# Reshaping a nanobody against a TetR family regulator

A lone tryptophan stands out in the largely helical binding site of this target, a TetR family transcriptional regulator C-terminal domain-containing protein from Actinomycetes. Every structure and binding effect described here is computed rather than measured.

Target sequence: MANLADFDSRPGQVRDALSRQHRDWLALIESELRHAVDAGEIAELDTGLVAFQIDAVLAAANTALRLGDEDAVDKVRRVVDGFLAPPR

Starting nanobody: QVQLQESGGGLVQAGGSLRLSCAASGHTSRIRTTGWFRQAPGKEREFVGAINLLLGLPSYADSVKDRFTISRDNAKNTVYLEMNNLKPEDTAVYYCAADTYFNRYPPYEKLYDYWGQGTQVTVSS

Numbering runs sequentially along each chain, following no antibody scheme. Initially, the nanobody's CDR3 loop covers target Gln21, Trp25, Asn62 and Arg66, while CDR2 meets target Leu58 and Val76. Each mutant is built from and compared with the template, the best design so far.

## Arginine 32 to serine, arginine 104 to valine

This pair is predicted to destabilize the complex greatly. In the template, CDR1's Arg32 rests on target Leu65, while CDR3's Arg104 only grazes target Gln21 and Trp25. The mutant cannot be placed reliably, and such modest contacts do not explain so large a loss.

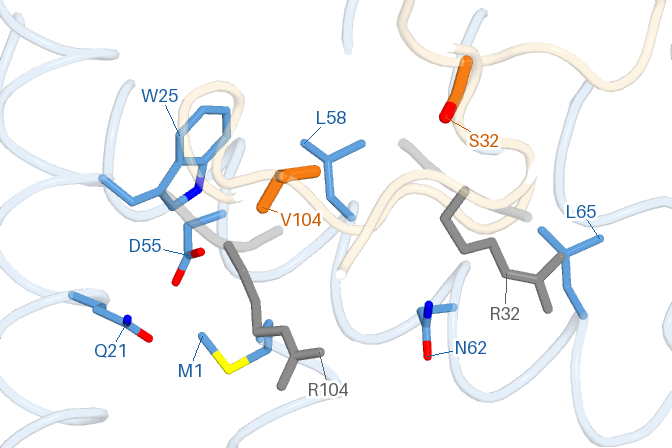
Arginine 104 to valine and arginine 32 to serine, old side chains gray and new orange, with target Gln21, Trp25 and Leu65 in blue. Throughout, dashed lines are the polar contacts of just the one model drawn; the text follows the consensus of the predictions, so the two can differ.

## Phenylalanine 102 to leucine, asparagine 103 to serine

Severe destabilization is predicted, with no trustworthy binding geometry. The template's Phe102 lies against target Leu58, Ala61, Asn62 and Leu65, and its Asn103 hydrogen-bonds to target Asp55 and Asn62. Serine may be too short to bridge that pair, though either replacement could be responsible.

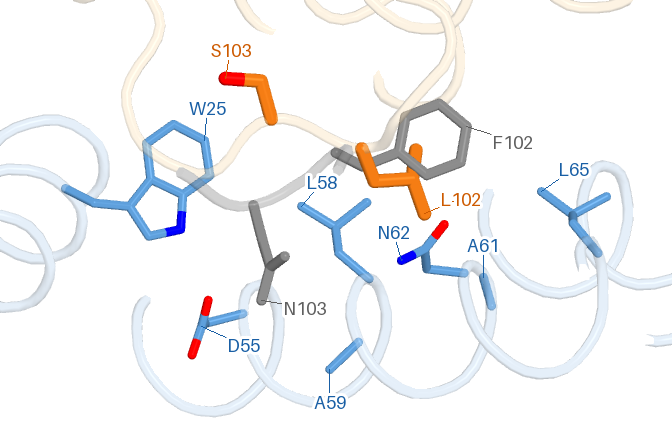
Phenylalanine 102 to leucine and asparagine 103 to serine, with target Asp55, Leu58 and Asn62.

## Leucine 54 to isoleucine, leucine 55 to phenylalanine, leucine 57 to proline

These CDR2 replacements are predicted to destabilize the complex. Binder residue 54 loses target Leu58 and a backbone hydrogen bond to Arg77, which may outweigh the new phenylalanine's reach to target Ile54 and Val80. Proline makes no lasting contact but could constrain the loop.

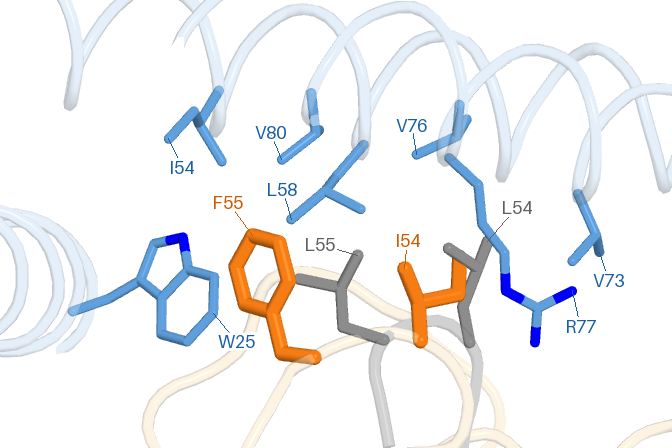
Leucine 54 to isoleucine and leucine 55 to phenylalanine, with target Leu58, Arg77 and Val80.

## Tyrosine 101 to aspartate, tyrosine 108 to histidine

The modelled complex becomes less stable. Aspartate hydrogen-bonds to target Asn62 but gives up the ring's packing against Asn62 and Arg66, while histidine lets go of target Gln21. The new bond probably cannot repay the lost packing.

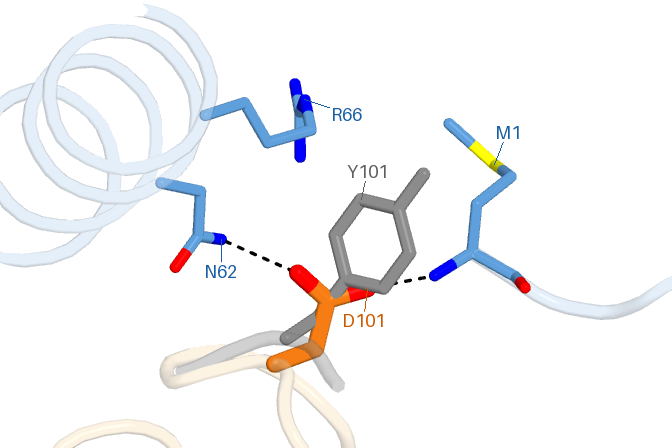
Tyrosine 101 to aspartate, with target Asn62 and Arg66.

## Arginine 104 to phenylalanine, tyrosine 105 to histidine, tyrosine 108 to tryptophan

Together, these are expected to destabilize the complex sharply. The template's Tyr105 spreads across target Gln21, Asp24, Trp25 and Leu28, a surface that the smaller histidine may cover poorly. Without a dependable model, crowding by the other two rings remains just as plausible.

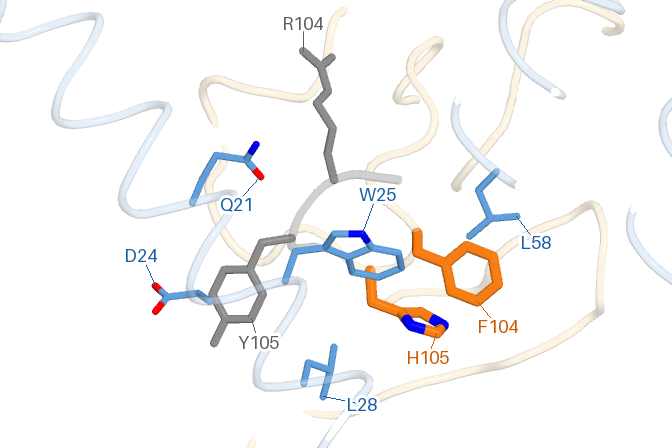
Tyrosine 105 to histidine and arginine 104 to phenylalanine, overlaid on the template's pose, with target Trp25 and Leu28.

## Threonine 100 to aspartate, tyrosine 101 to glutamate

Predicted stability is essentially unchanged, so the template stays. Aspartate preserves the backbone hydrogen bond to target Arg66. Glutamate hydrogen-bonds to target Asn62 and forms a salt bridge with Arg66. That bridge, which the shorter aspartate at binder position 101 lacked, may compensate for the missing ring.

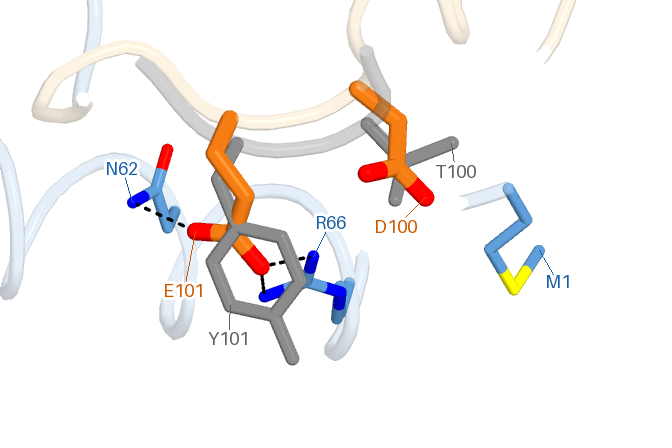
Tyrosine 101 to glutamate and threonine 100 to aspartate, with target Asn62 and Arg66.

## Threonine 100 to leucine, phenylalanine 102 to glutamine

A large loss of stability is predicted, and the binding arrangement is uncertain. Glutamine brings a polar amide to a position that faced target Leu58 and Leu65, where burial could be costly. The new leucine might also disturb the backbone bond to target Arg66.

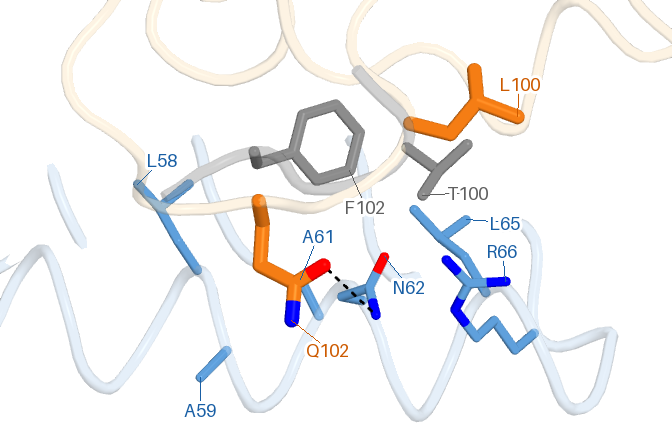
Phenylalanine 102 to glutamine and threonine 100 to leucine, with target Leu58, Leu65 and Arg66.

## Arginine 104 to threonine, tyrosine 108 to methionine, leucine 111 to tyrosine

This mutant is predicted to destabilize the complex. Binder residues 108 and 111 both leave target Gln21, the new tyrosine meeting target Met1 and Ala2 instead, while threonine only skims the surface. The nanobody shifts, suggesting that the Gln21 contacts help position it.

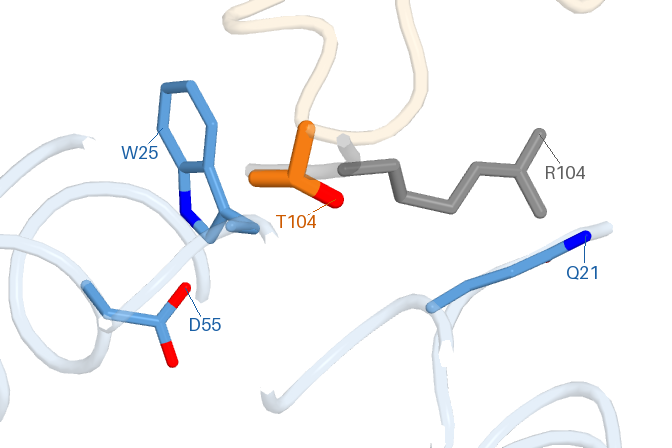
Arginine 104 to threonine, with target Gln21, Trp25 and Asp55.

## Arginine 32 to valine, leucine 57 to isoleucine, phenylalanine 102 to alanine

This mutant is predicted to stabilize the complex and becomes the template. Alanine retains target Leu58 and the backbone bond to Asn62 while shedding the ring's other contacts. Valine merely brushes target Leu65, isoleucine has no steady partner, and binder Leu54 gains target Val73. Less bulk may let the loops settle better, but no single replacement can be credited.

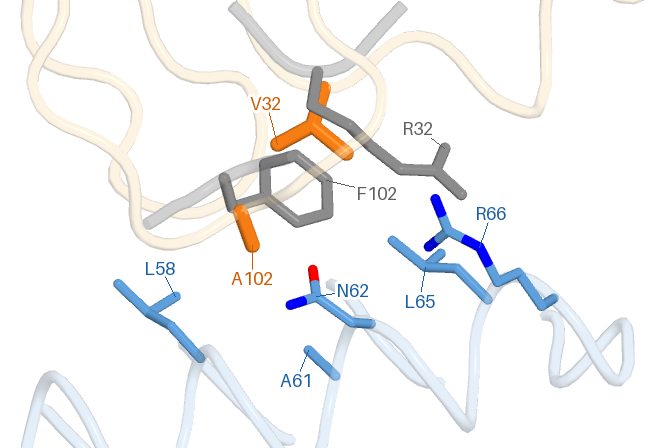
Phenylalanine 102 to alanine and arginine 32 to valine, with target Leu58, Asn62 and Leu65.

## Tyrosine 101 to arginine, alanine 102 to glutamate, tyrosine 105 to phenylalanine

The prediction is strong destabilization, with no credible placement. Arginine could repel target Arg66, and glutamate would put a charge beside hydrophobic target Leu58. Phenylalanine also removes the hydroxyl from a ring that lay against target Asp24, Trp25 and Leu28.

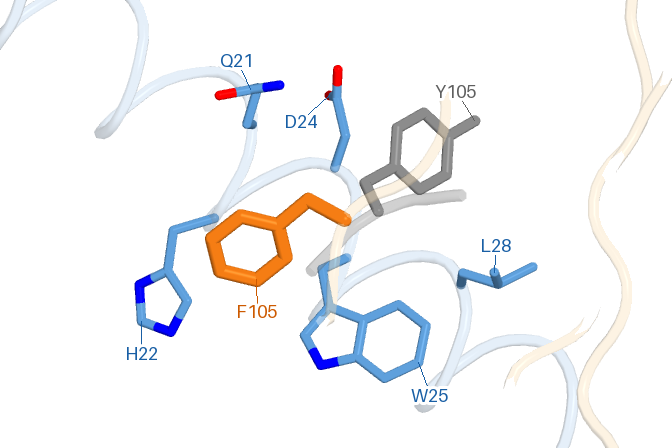
Tyrosine 105 to phenylalanine, with target Asp24, Trp25 and Leu28.

## Asparagine 52 to histidine, leucine 111 to phenylalanine

The computed complex gains stability, and both replacements are carried forward. Where asparagine hardly reached target Trp25, histidine sits against both it and Leu58. Phenylalanine maintains the contact with target Gln21. Added packing, including binder Leu55 on target Ile54, may outweigh hydrogen bonds lost to target Gln21 and Asp24.

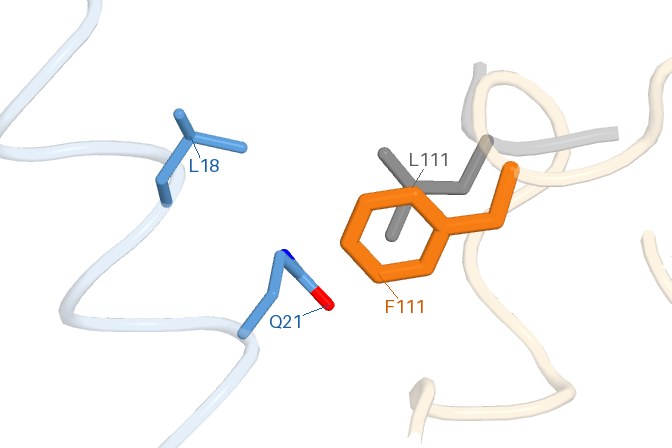
Leucine 111 to phenylalanine, with target Leu18 and Gln21.

## Leucine 54 to valine, proline 58 to arginine

These replacements are predicted to stabilize the complex and enter the template. Valine keeps target Val76, releases Val73 and makes a backbone hydrogen bond to Arg77. The new arginine scarcely meets target Glu32, so any charge attraction is probably loose. Elsewhere, binder Arg30 gains packing and a hydrogen bond to the backbone of target Arg66, suggesting a partly indirect benefit.

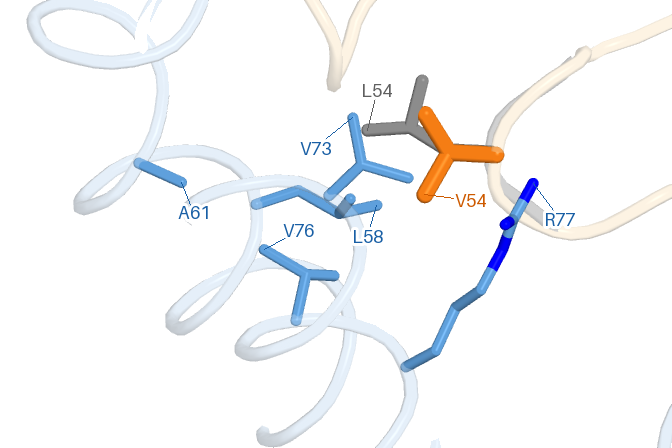
Leucine 54 to valine, with target Val73, Val76 and Arg77.

## Tyrosine 101 to glutamate, asparagine 103 to methionine

Predicted stability falls steeply. Glutamate again pairs with target Arg66, but methionine cannot reproduce asparagine's hydrogen bonds to target Asp55 and Asn62, and binder Arg30 loses its hold. Since glutamate was tolerated earlier, albeit in another background, methionine is the likelier cause.

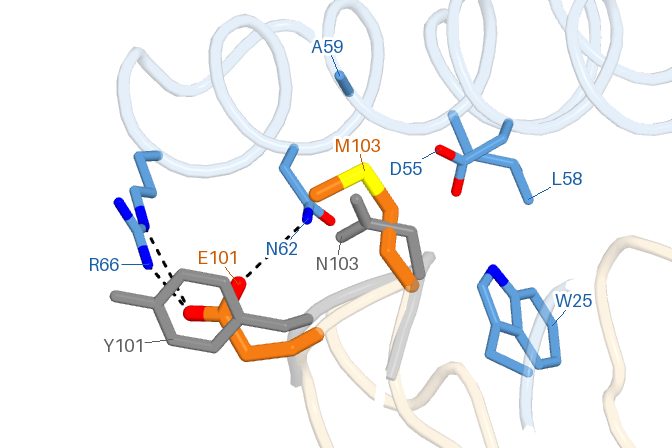
Asparagine 103 to methionine and tyrosine 101 to glutamate, with target Asp55, Asn62 and Arg66.

## Arginine 30 to serine, valine 32 to phenylalanine, tyrosine 108 to asparagine

The complex is predicted to be about as stable as before, and the template is retained. Serine abandons target Arg66, phenylalanine picks up target Leu65 and Val73, and asparagine hydrogen-bonds to target Gln21. With CDR2's backbone bonds to target Arg77 also gone, gains and losses appear to cancel.

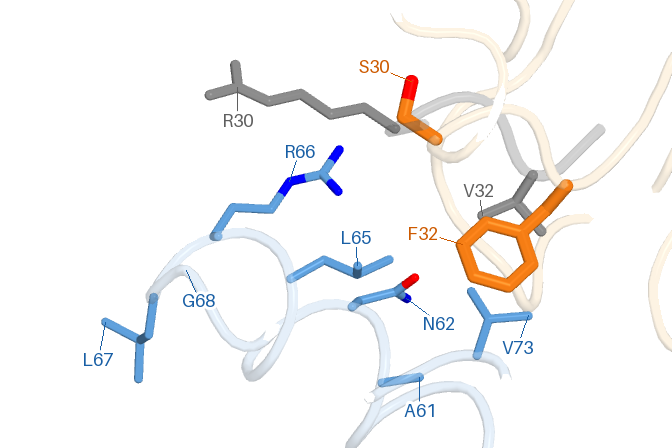
Arginine 30 to serine and valine 32 to phenylalanine, with target Leu65, Arg66 and Val73.

## Serine 29 to threonine, serine 59 to valine, asparagine 103 to lysine

This combination is predicted to destabilize the complex severely. Threonine remains peripheral, and valine touches target Leu28 as serine did. Lysine forms a salt bridge with target Asp55 but drops the hydrogen bond to Asn62, while binder Arg30 disengages. A charge pair seems a poor substitute for a compact amide serving both partners.

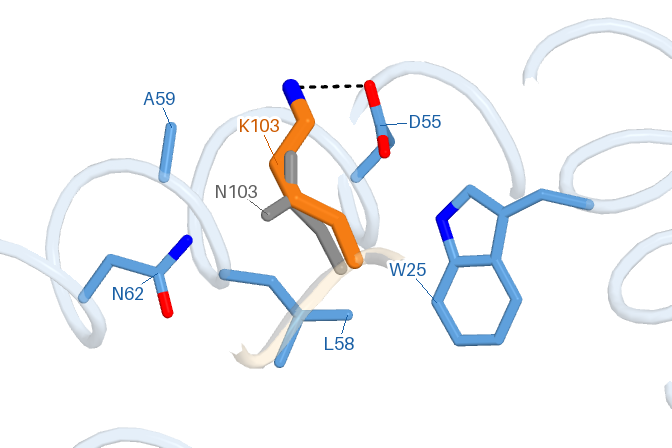
Asparagine 103 to lysine, with target Trp25, Asp55 and Asn62.

## Alanine 102 to threonine, arginine 104 to tyrosine

A much less stable complex is predicted. Threonine adds hydrogen bonds to target Asn62 and the Leu58 backbone, and tyrosine settles on target Trp25 and Leu28. However, the nanobody moves, breaking the bonds from its Arg30 and Val54 to target Arg66 and Arg77. These local gains may come at the expense of the overall fit.

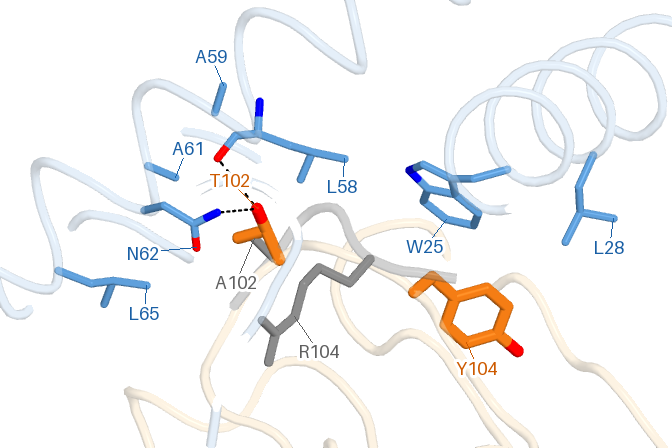
Alanine 102 to threonine and arginine 104 to tyrosine, with target Trp25, Leu58 and Asn62.

## Threonine 100 to alanine, phenylalanine 111 to threonine

The pair is expected to destabilize the complex. Alanine lacks the hydroxyl that bonded to target Arg66, and the new threonine only brushes target Gln21, where phenylalanine covered both Leu18 and Gln21. Either loss could account for the decline.

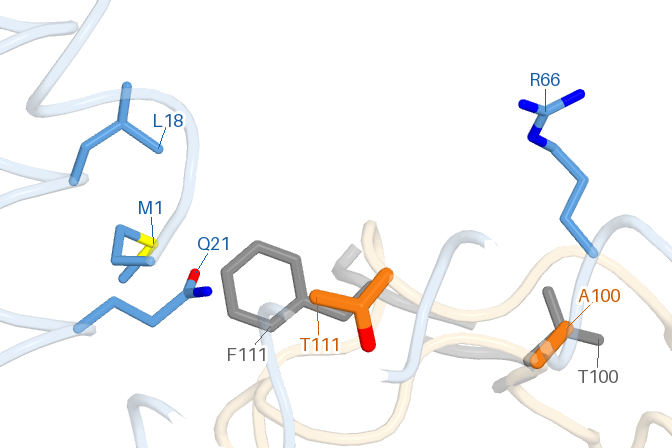
Phenylalanine 111 to threonine and threonine 100 to alanine, with target Leu18, Gln21 and Arg66.

## The accumulated replacements

The best design carries Val32, His52, Val54, Ile57, Arg58, Ala102 and Phe111. Its complex is predicted to be far more stable than the starting one, with a confidently modelled interface.

Final nanobody: QVQLQESGGGLVQAGGSLRLSCAASGHTSRIVTTGWFRQAPGKEREFVGAIHLVLGIRSYADSVKDRFTISRDNAKNTVYLEMNNLKPEDTAVYYCAADTYANRYPPYEKFYDYWGQGTQVTVSS

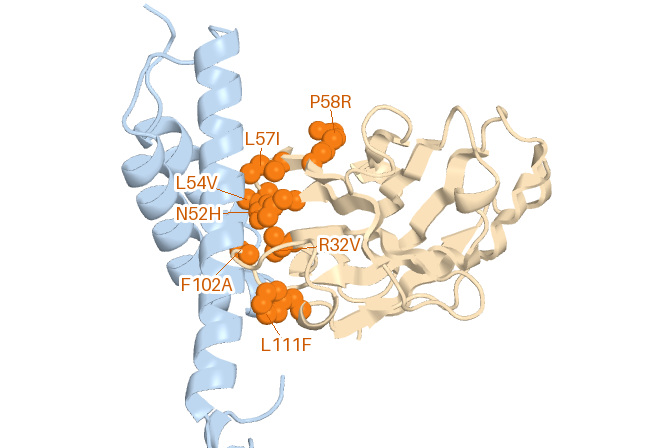
The final complex, target pale blue and nanobody pale orange, with side chains that differ from the start as orange spheres.

## What this target wants from a binder

At the center, the predictions favor binder Asn103, which lies against target Trp25 and bridges Asp55 and Asn62. Every mutant replacing it fares far worse, although each carries other changes. Beside it they favor a small alanine at 102; mutants with leucine, glutamine, glutamate or threonine there all do poorly.

Around this center, the preferred design places rings on the target: His52, Tyr105 and Pro106 on target Trp25, and Tyr108 and Phe111 on target Gln21. Its aliphatic Val54 and Leu55 cover the hydrophobic patch around target Leu58, Val76 and Val80. Its Arg30, Thr100 and Tyr101 engage target Arg66, where there is more latitude, including an acidic pair at 100 and 101 in the starting background.

The predictions argue against polar or charged groups at binder position 102, against surrendering the contacts with target Gln21, and against extra contacts that displace the rest of the nanobody.